# A minibinder against a Bifidobacteriaceae GNAT acetyltransferase toxin

The target was the GNAT acetyltransferase toxin component from Bifidobacteriaceae.

Target sequence: MNEFLPPRRLEENDDIAGFESGLPVVDDWLHNRGLRAQRNGTAVVYASWEKNGPLAGFYTLGAYSVSRDEISGGWMRRNAPKRVPVILLGMLGVDIRYQRSGIGKHLLRDAILRASSAASVIGAKALIVEPAGGSDPFYRKYGFQEIPGTGYLYVKLER

Starting binder: SKILEFVIFLLQLLAIFDDPKLGAAVFKAFMRKKFPKMSKKNFPEDLFKEFSSMSDEEMEELEKEYKEYADSLSEEEKQKILNS

Co-folded model of the target and the binder:
Amino acid sequence: MNEFLPPRRLEENDDIAGFESGLPVVDDWLHNRGLRAQRNGTAVVYASWEKNGPLAGFYTLGAYSVSRDEISGGWMRRNAPKRVPVILLGMLGVDIRYQRSGIGKHLLRDAILRASSAASVIGAKALIVEPAGGSDPFYRKYGFQEIPGTGYLYVKLER
Amino acid sequence: SKILEFVIFLLQLLAIFDDPKLGAAVFKAFMRKKFPKMSKKNFPEDLFKEFSSMSDEEMEELEKEYKEYADSLSEEEKQKILNS
């Protein structure tokens, strides 16, 4: 039975070398770009370890701004000023050893909680994601919906 | 891109605390202390207005001040802020 620690901000000395999600773009980003993105202020990386074990998964939060003119309809367009501040779930990866163990849900729930808390400060309307690698059904299972006219999915954030 | 700068800036400051609810509460307390005219009703709008007028140097100083404020809080003070 796997026990996963709460996600926490990735630190410079964390051991991430063994992480393999099975998606090369995700693995390469974490190994080679994640800490640099965090230092440069383009993303914040949150990671979860198995208790007394290796890195099990991670996600990133970043900034995104959606022009209302790019949205063809729906709730997002109706409730937006001309530029809509949103929080981006830039990436979510799970190590192949822990796939189908519930950690993806654990990470996503944490991301939504953090984004919701941030929205009370920023006024952001939504957490958005561009699904990759066939992940669209995963996000839709947890309440994400299409932003009409874009390739993004979103969930509304409570203030 | 000023909106993008502030969203990621705030996400990074809020990440100082592992508990995101505490992070949001502490940041709000700090900002209301520093800018007493900020409305509770329109806090995000007032915050964005303040940040939109800041230079890079002012943002760096704000970040430093916030980190000092956050580091100065006892566990009792954190709980009081969270429960207020």
């Amino acid at each position: 039975m796997n026990e996963f620690l709460p996600p926490r901000r990735l630190e410079e000395n964390d051991d991430i070398a063994g992480f393999e999600s099975g998606l090369p773009v995700v693995d390469d980003w974490l190994h080679n770009r994640g800490l640099r993105a965090q230092r440069n202020g383009t993303a914040v990386v949150y990671a979860s370890w198995e208790k007394n074990g290796p890195l099990a998964g991670f996600y990133t939060l970043g900034a995104y701004s959606v022009s209302r003119d790019e949205i063809s309809g729906g709730w997002m367009r109706r409730n937006a000023p001309k530029r809509v501040p949103v929080i981006l779930l830039g990436m979510l990866g799970v190590d192949i050893r822990y796939q189908r163990s519930g950690i993806g849900k654990h990470l996503l729930r944490d991301a939504i909680l953090r984004a919701s808390s941030a929205a009370s400060v920023i006024g952001a309307k939504a957490l958005i994601v561009e699904p990759a690698g066939g992940s669209d059904p995963f996000y839709r299972k947890y309440g994400f919906q299409e932003i009409p006219g874009t390739g993004y999915l979103y969930v509304k954030l409570e203030r | 891109s000023k909106i993008l700068e502030f969203v990621i800036f705030l996400l990074q400051l809020l990440a100082i605390f592992d508990d995101p609810k505490l992070g949001a509460a502490v940041f709000k307390a700090f900002m209301r202390k520093k800018f007493p005219k900020m409305s509770k009703k329109n806090f995000p709008e007032d915050l964005f207005k303040e940040f939109s007028s800041m230079s890079d140097e002012e943002m760096e100083e704000l970040e430093k001040e916030y980190k000092e404020y956050a580091d100065s809080l006892s566990e009792e003070e954190k709980q009081k802020i969270l429960n207020s």

Every structure and outcome here was computed rather than measured, so each verdict is a prediction.

## Helices 1 and 2 of the binder

The first mutant was A15D, in the binder's helix 1, where the alanine grazed target R9, V44 and Y46. The predicted call was much worse. No reliable complex emerged; perhaps the site had too little room or water for a carboxylate, even with an arginine nearby.

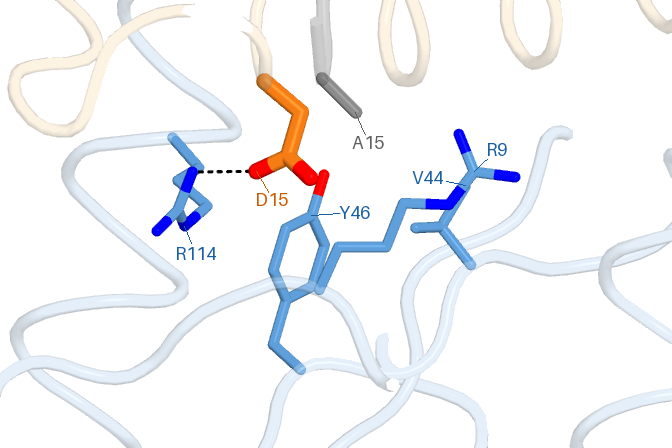
A15D beside target R9, V44, Y46 and R114, with the old side chain gray, the new one orange and target residues blue. These views use one predicted model apiece and draw its polar contacts as dashes; the text follows the consensus of the predictions, so the two can differ.

K28L replaced a helix 2 lysine that hydrogen-bonded to target S120 and lay against S120 and V121. The binder's modelled hold was far weaker, and its placement became uncertain. Leucine is shorter and has no polar tip, so it probably could not reproduce that combination of bonding and packing.

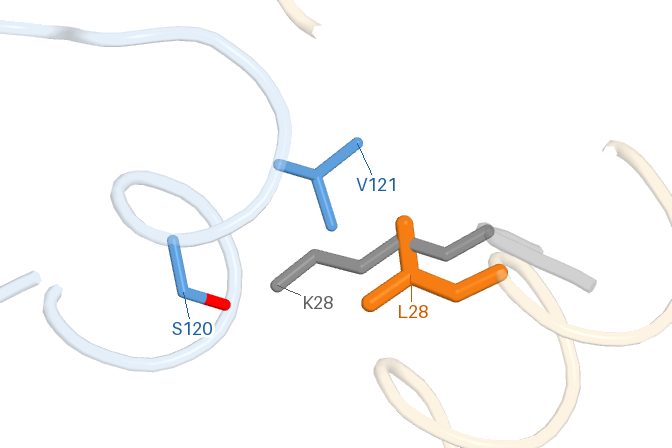
K28L with target S120 and V121.

A15V returned to the alanine near target R9, V44 and Y46. Against the parent sequence, still the starting design, the predicted advantage went heavily to the parent. Again there was no trustworthy pose. With a neutral replacement faring as poorly as a charged one, size seemed the likelier problem.

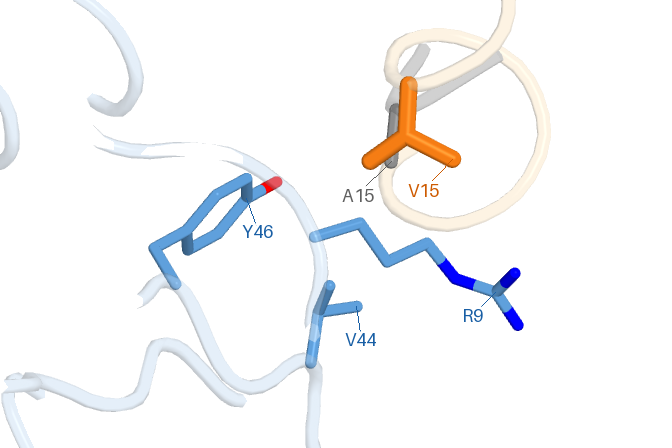
A15V with target R9, V44 and Y46.

The next mutant combined F6M, L10V and Y69F. In helix 1, L10 rested on target V121 and I122, while F6 had no consistent partner; neither did Y69 in helix 4. The computed call was better, and all three edits entered the parent sequence. M6 now reached target I122, V10 kept the leucine's partners, and F69 made no lasting contact. The binder's A15 settled against target R9 and Y46, although L14 lost target V121. Flexible methionine and compact valine may have seated the helix better, but no edit was tested alone.

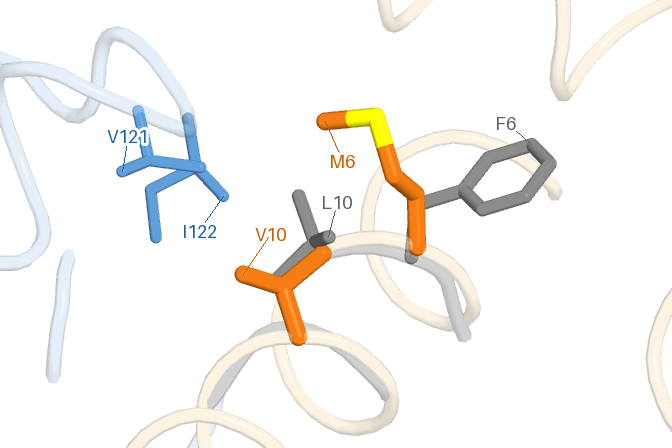
L10V and F6M with target V121 and I122.

I8V, L11A and F17L shortened three binder side chains: I8 lay on target G41, T42 and A43, L11 on G62 and I87, and the loop residue F17 brushed R114. The predicted grip was much weaker, with no dependable docking. Removing so much nonpolar surface plausibly left helix 1 poorly anchored.

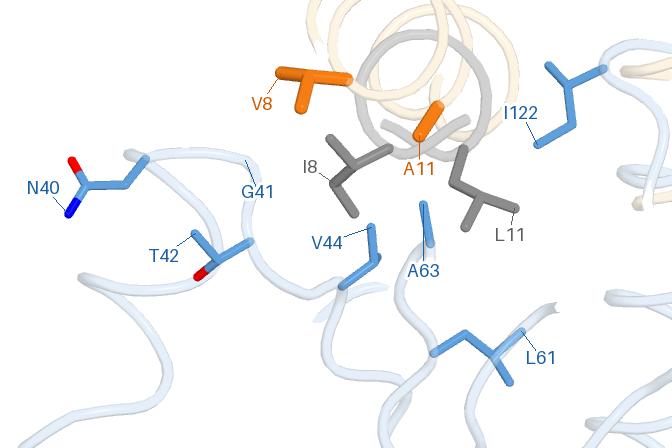
I8V and L11A with target N40, G41, T42, V44, L61, A63 and I122.

## Around the target's L113–G123 stretch

P20Q, K28T and P44H came together. In helix 2, P20 touched target L113 and R114, and K28 engaged S120 and V121; in helix 3, P44 covered target V121, I122 and G123. The prediction favored the parent sequence. Q20 added target S117, but T28 lost the S120 hydrogen bond and only skimmed V121. The binder's H44, V10 and L47 all lacked their former hold on V121, so uncovering that valine was a likely cost.

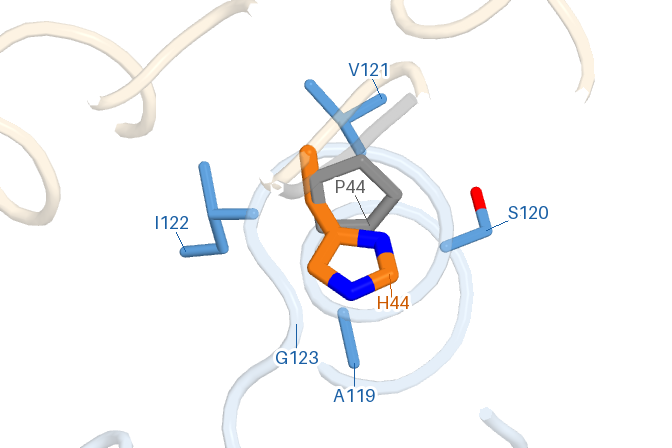
P44H with target A119, S120, V121, I122 and G123.

A15D was then tried on the current parent sequence, where the alanine sat snugly against target R9 and Y46. The predicted call was much worse. The complex was again unresolved, consistent with a cramped site.

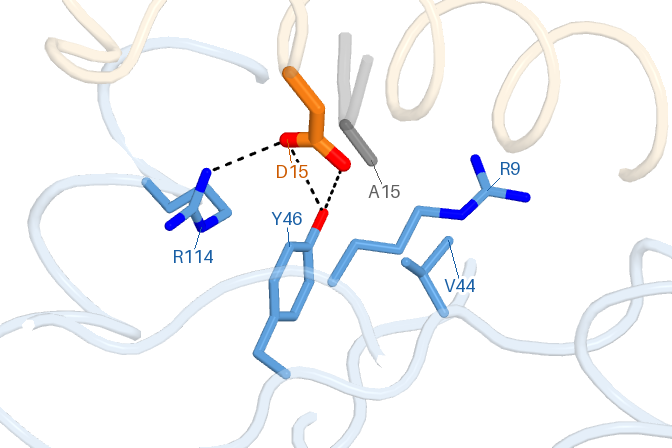
A15D with target R9, V44, Y46 and R114.

F48R changed a helix 3 phenylalanine that had no regular contact with the target. The modelled hold was stronger, and R48 was carried forward. It hydrogen-bonded to the backbone of target I122 and G123, while the binder's V10 slipped off V121. The target helix ends here, and the exposed carbonyls at a helix's C-terminus suit a positively charged donor, which probably explained the gain.

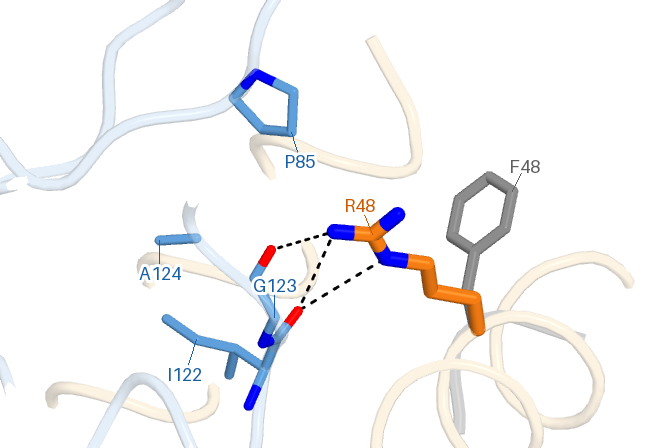
F48R with target P85, I122, G123 and A124.

P20S, K21R and R48I altered the proline on target L113 and R114, a helix 2 lysine just reaching L113 and S117, and the arginine bonded to the I122–G123 backbone. The computed advantage lay with the parent sequence. S20 gained a hydrogen bond to target S117 but left L113, R21 only brushed S117, and I48 found no stable partner. Losing the backbone bonds was the likeliest cause, given what F48R had done alone.

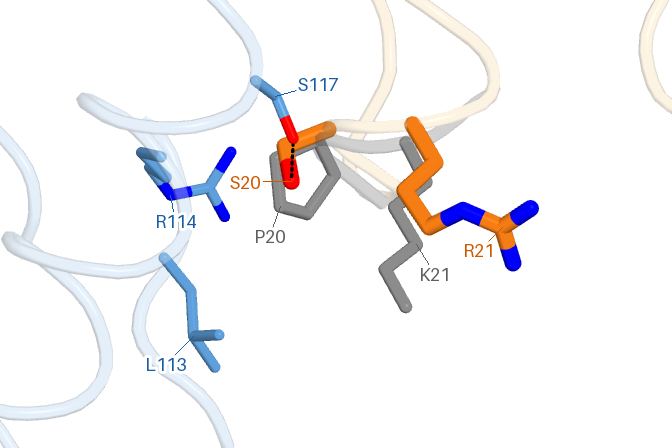
P20S and K21R with target L113, R114 and S117.

L4I, L14M and L47R replaced leucines that lay, respectively, on the target's A63–Y64–S65 strand, on A118, and on V121 and I122. The predicted call was far worse. I4 lost target S65, M14 added S117, and R47 bonded to the S120 and V121 backbone but gave up I122. The binder's I8 also left target T42 and A43, and L11 left I87. New contacts apparently could not offset this rearranged packing.

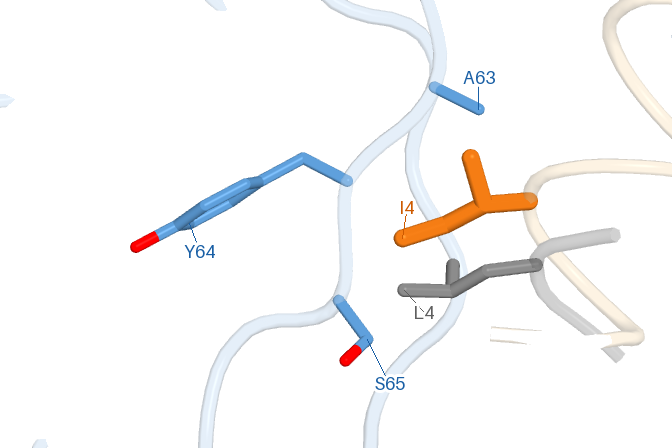
L4I with target A63, Y64 and S65.

The next mutant carried D18T, P20L and K28R. The backbone of loop residue D18 bonded to target R114, P20 leaned on L113 and R114, and K28 met S120 and V121. The expected hold was much weaker. T18 lost its bond, and L20 kept the proline's partners while adding a backbone bond to target S117. R28 still bonded to S120 but no longer packed there or on V121, suggesting that a polar tip alone might not suffice.

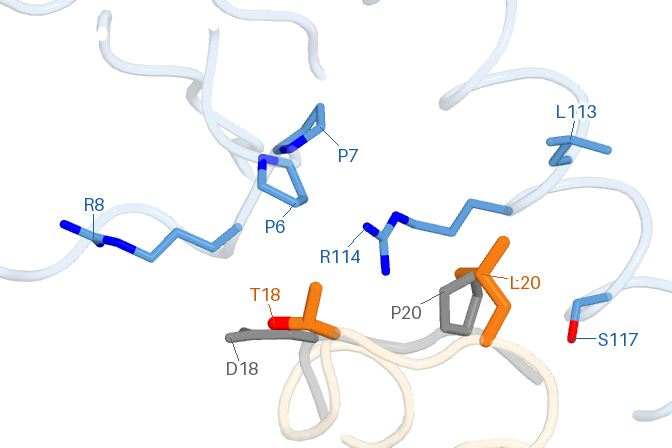
P20L and D18T with target P6, P7, R8, L113, R114 and S117.

## The nonpolar face of helix 1 and its neighbors

L11A, L14A and F27L trimmed the side chains touching target G62 and I87, A118, and V121, respectively. The prediction strongly favored the parent sequence, and the mutant could not be placed with confidence. As with the earlier mutant containing L11A, underfilling the interface was a reasonable explanation, though that edit was never isolated.

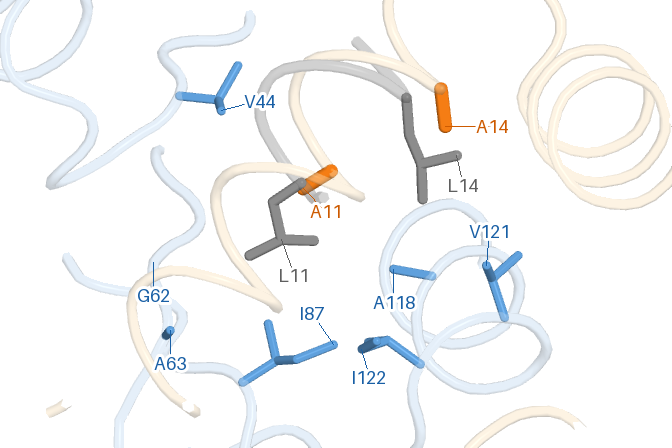
L11A and L14A with target V44, G62, A63, I87, A118, V121 and I122.

I8L, F17M and R48K changed the isoleucine on target G41–A43, the phenylalanine grazing R114, and the arginine bonded to I122 and G123. The computed call was no real difference, so the parent sequence stayed. L8 shifted onto target T42, G62 and A63, and M17 remained peripheral. K48 lost the hydrogen bonds but lay against I122, as did the binder's F51; this extra packing may have compensated.

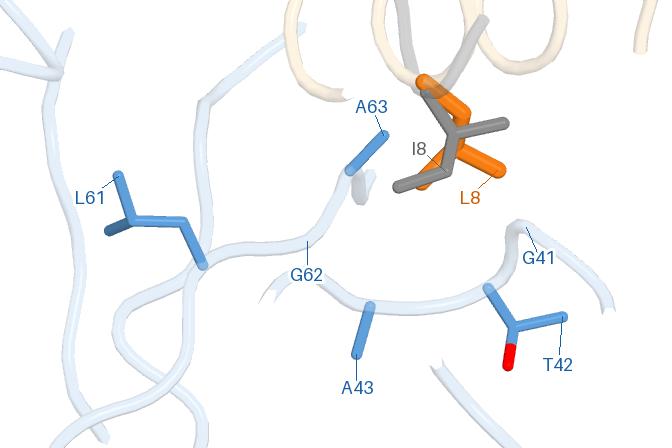
I8L with target G41, T42, A43, L61, G62 and A63.

L11I, Q12I and L47F came next. L11 contacted target G62 and I87, Q12 bonded to the Q38 and A43 backbone and touched V44, and L47 covered V121 and I122. The predicted hold was essentially unchanged, and the edits were not kept. I11 added target V44, I12 traded the bonds for packing on G41 and V44, and F47 retained the leucine's partners. Preserving nonpolar bulk seemed to balance the lost polar contacts.

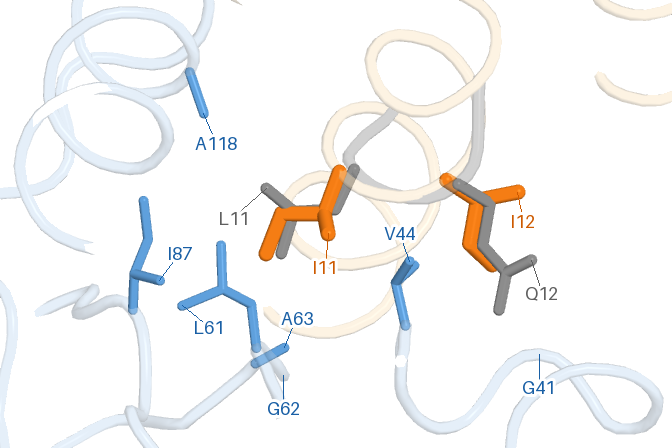
L11I and Q12I with target G41, V44, L61, G62, A63, I87 and A118.

F17Y, P20H and A24Y put polar rings where F17 skimmed target R114, P20 met L113 and R114, and helix 2's A24 sat on S117. The modelled advantage went to the parent sequence by a wide margin. Y17 and H20 kept the old partners, while Y24 spread across target S117, S120 and V121. The binder's K28 lost S120 altogether, and V7 lost I122. The large tyrosine may have crowded out the lysine.

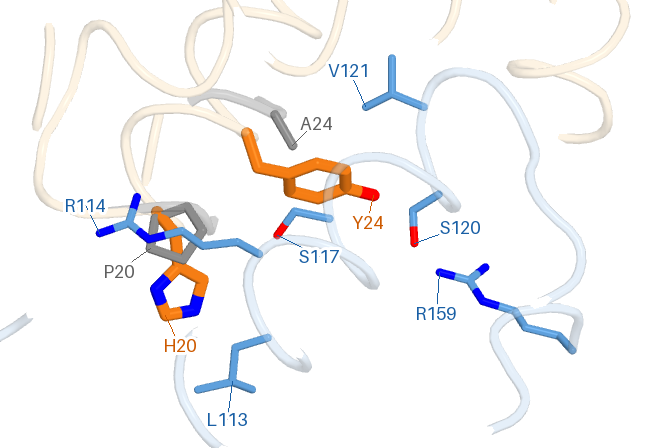
P20H and A24Y with target L113, R114, S117, S120, V121 and R159.

I8M, Q12R and R48K revisited the residues on target G41–A43, on Q38, A43 and V44, and on I122 and G123. The predicted call was about even, leaving the parent sequence in place. M8 kept the isoleucine's partners and extended to target G62 and A63, R12 touched only G41, and K48 again rested on I122. Broader packing perhaps made up for the missing hydrogen bonds.

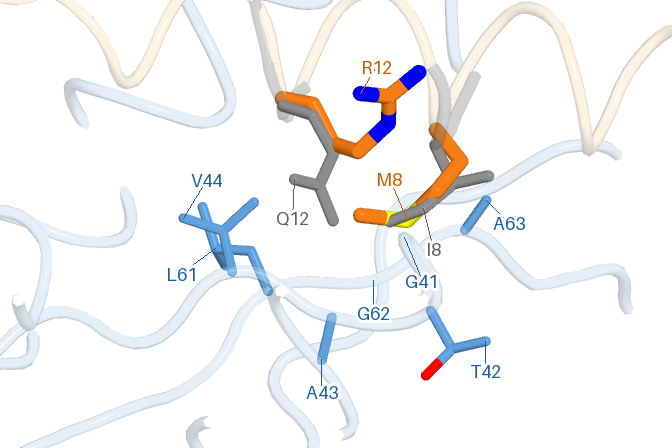
I8M and Q12R with target G41, T42, A43, V44, L61, G62 and A63.

L4Y, V10I and A24Q enlarged the residues on target A63–S65, I122 and S117, respectively. The computed hold was weaker. I10 gained target V121 and Q24 bonded to S120, but Y4 kept only A63, and the binder's M6 left I122. Like isoleucine before it, tyrosine seemed to follow this strand less well than leucine.

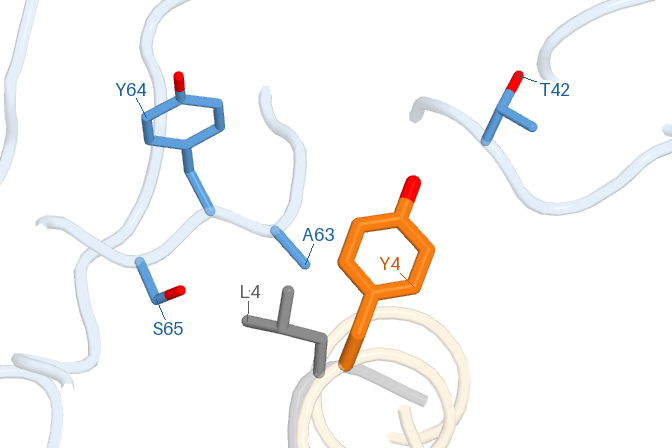
L4Y with target T42, A63, Y64 and S65.

L4F, A15D and P44M replaced the leucine on target A63–S65, the alanine against R9 and Y46, and the proline over V121–G123. The prediction heavily favored the parent sequence, and no credible pose was found. A15D had done the same by itself, so little could be learned about the other edits.

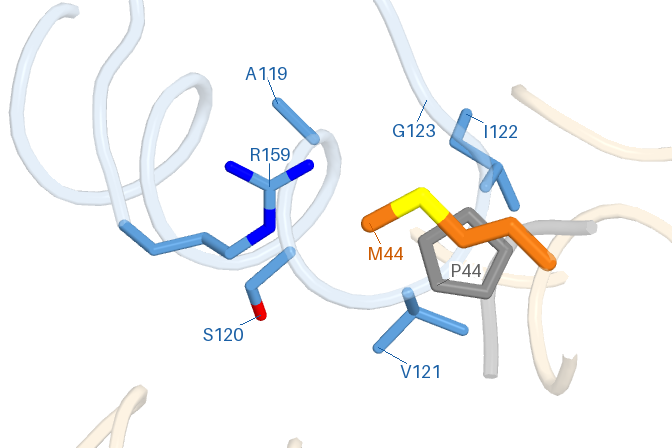
P44M with target A119, S120, V121, I122, G123 and R159.

## What this target wants

The best design carried F6M, L10V, F48R and Y69F, and was predicted to bind far better than the start, with a confidently modelled interface.

Final binder: SKILEMVIFVLQLLAIFDDPKLGAAVFKAFMRKKFPKMSKKNFPEDLRKEFSSMSDEEMEELEKEYKEFADSLSEEEKQKILNS

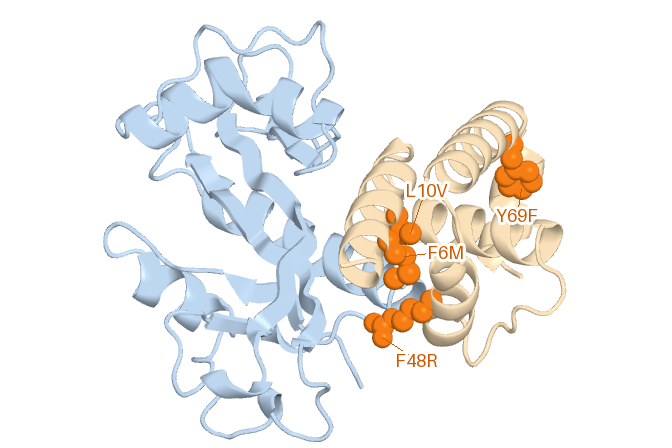
The whole final complex, with the target pale blue, the binder pale orange and the side chains that differ from the start as orange spheres.

The predictions favored a closely fitted, largely nonpolar helix 1: leucine at binder position 4 along target A63–S65, substantial aliphatic side chains at 8 and 11, leucine at 14 on A118, and alanine at 15 against R9 and Y46. Target V121 and I122 formed the other main patch, covered by the binder's M6, V7, V10, F27, F43, P44 and L47. Positions 8, 11, 12 and 47 accepted some substitutions in combination.

Around that patch, the favored polar residues were K28, bonding and packing at target S120, and R48, bonding to the I122–G123 backbone; lysine at 48 was tolerated alongside other edits. The binder's D18, P20 and A24 lined target L113–S117, and every mutant altering them was predicted to bind less well, though all carried several edits.

The clearest things to avoid were aspartate or valine at 15 and leucine at 28. Combined mutants also argued against shrinking L11 and L14 to alanine, replacing L4, or adding bulk at 24.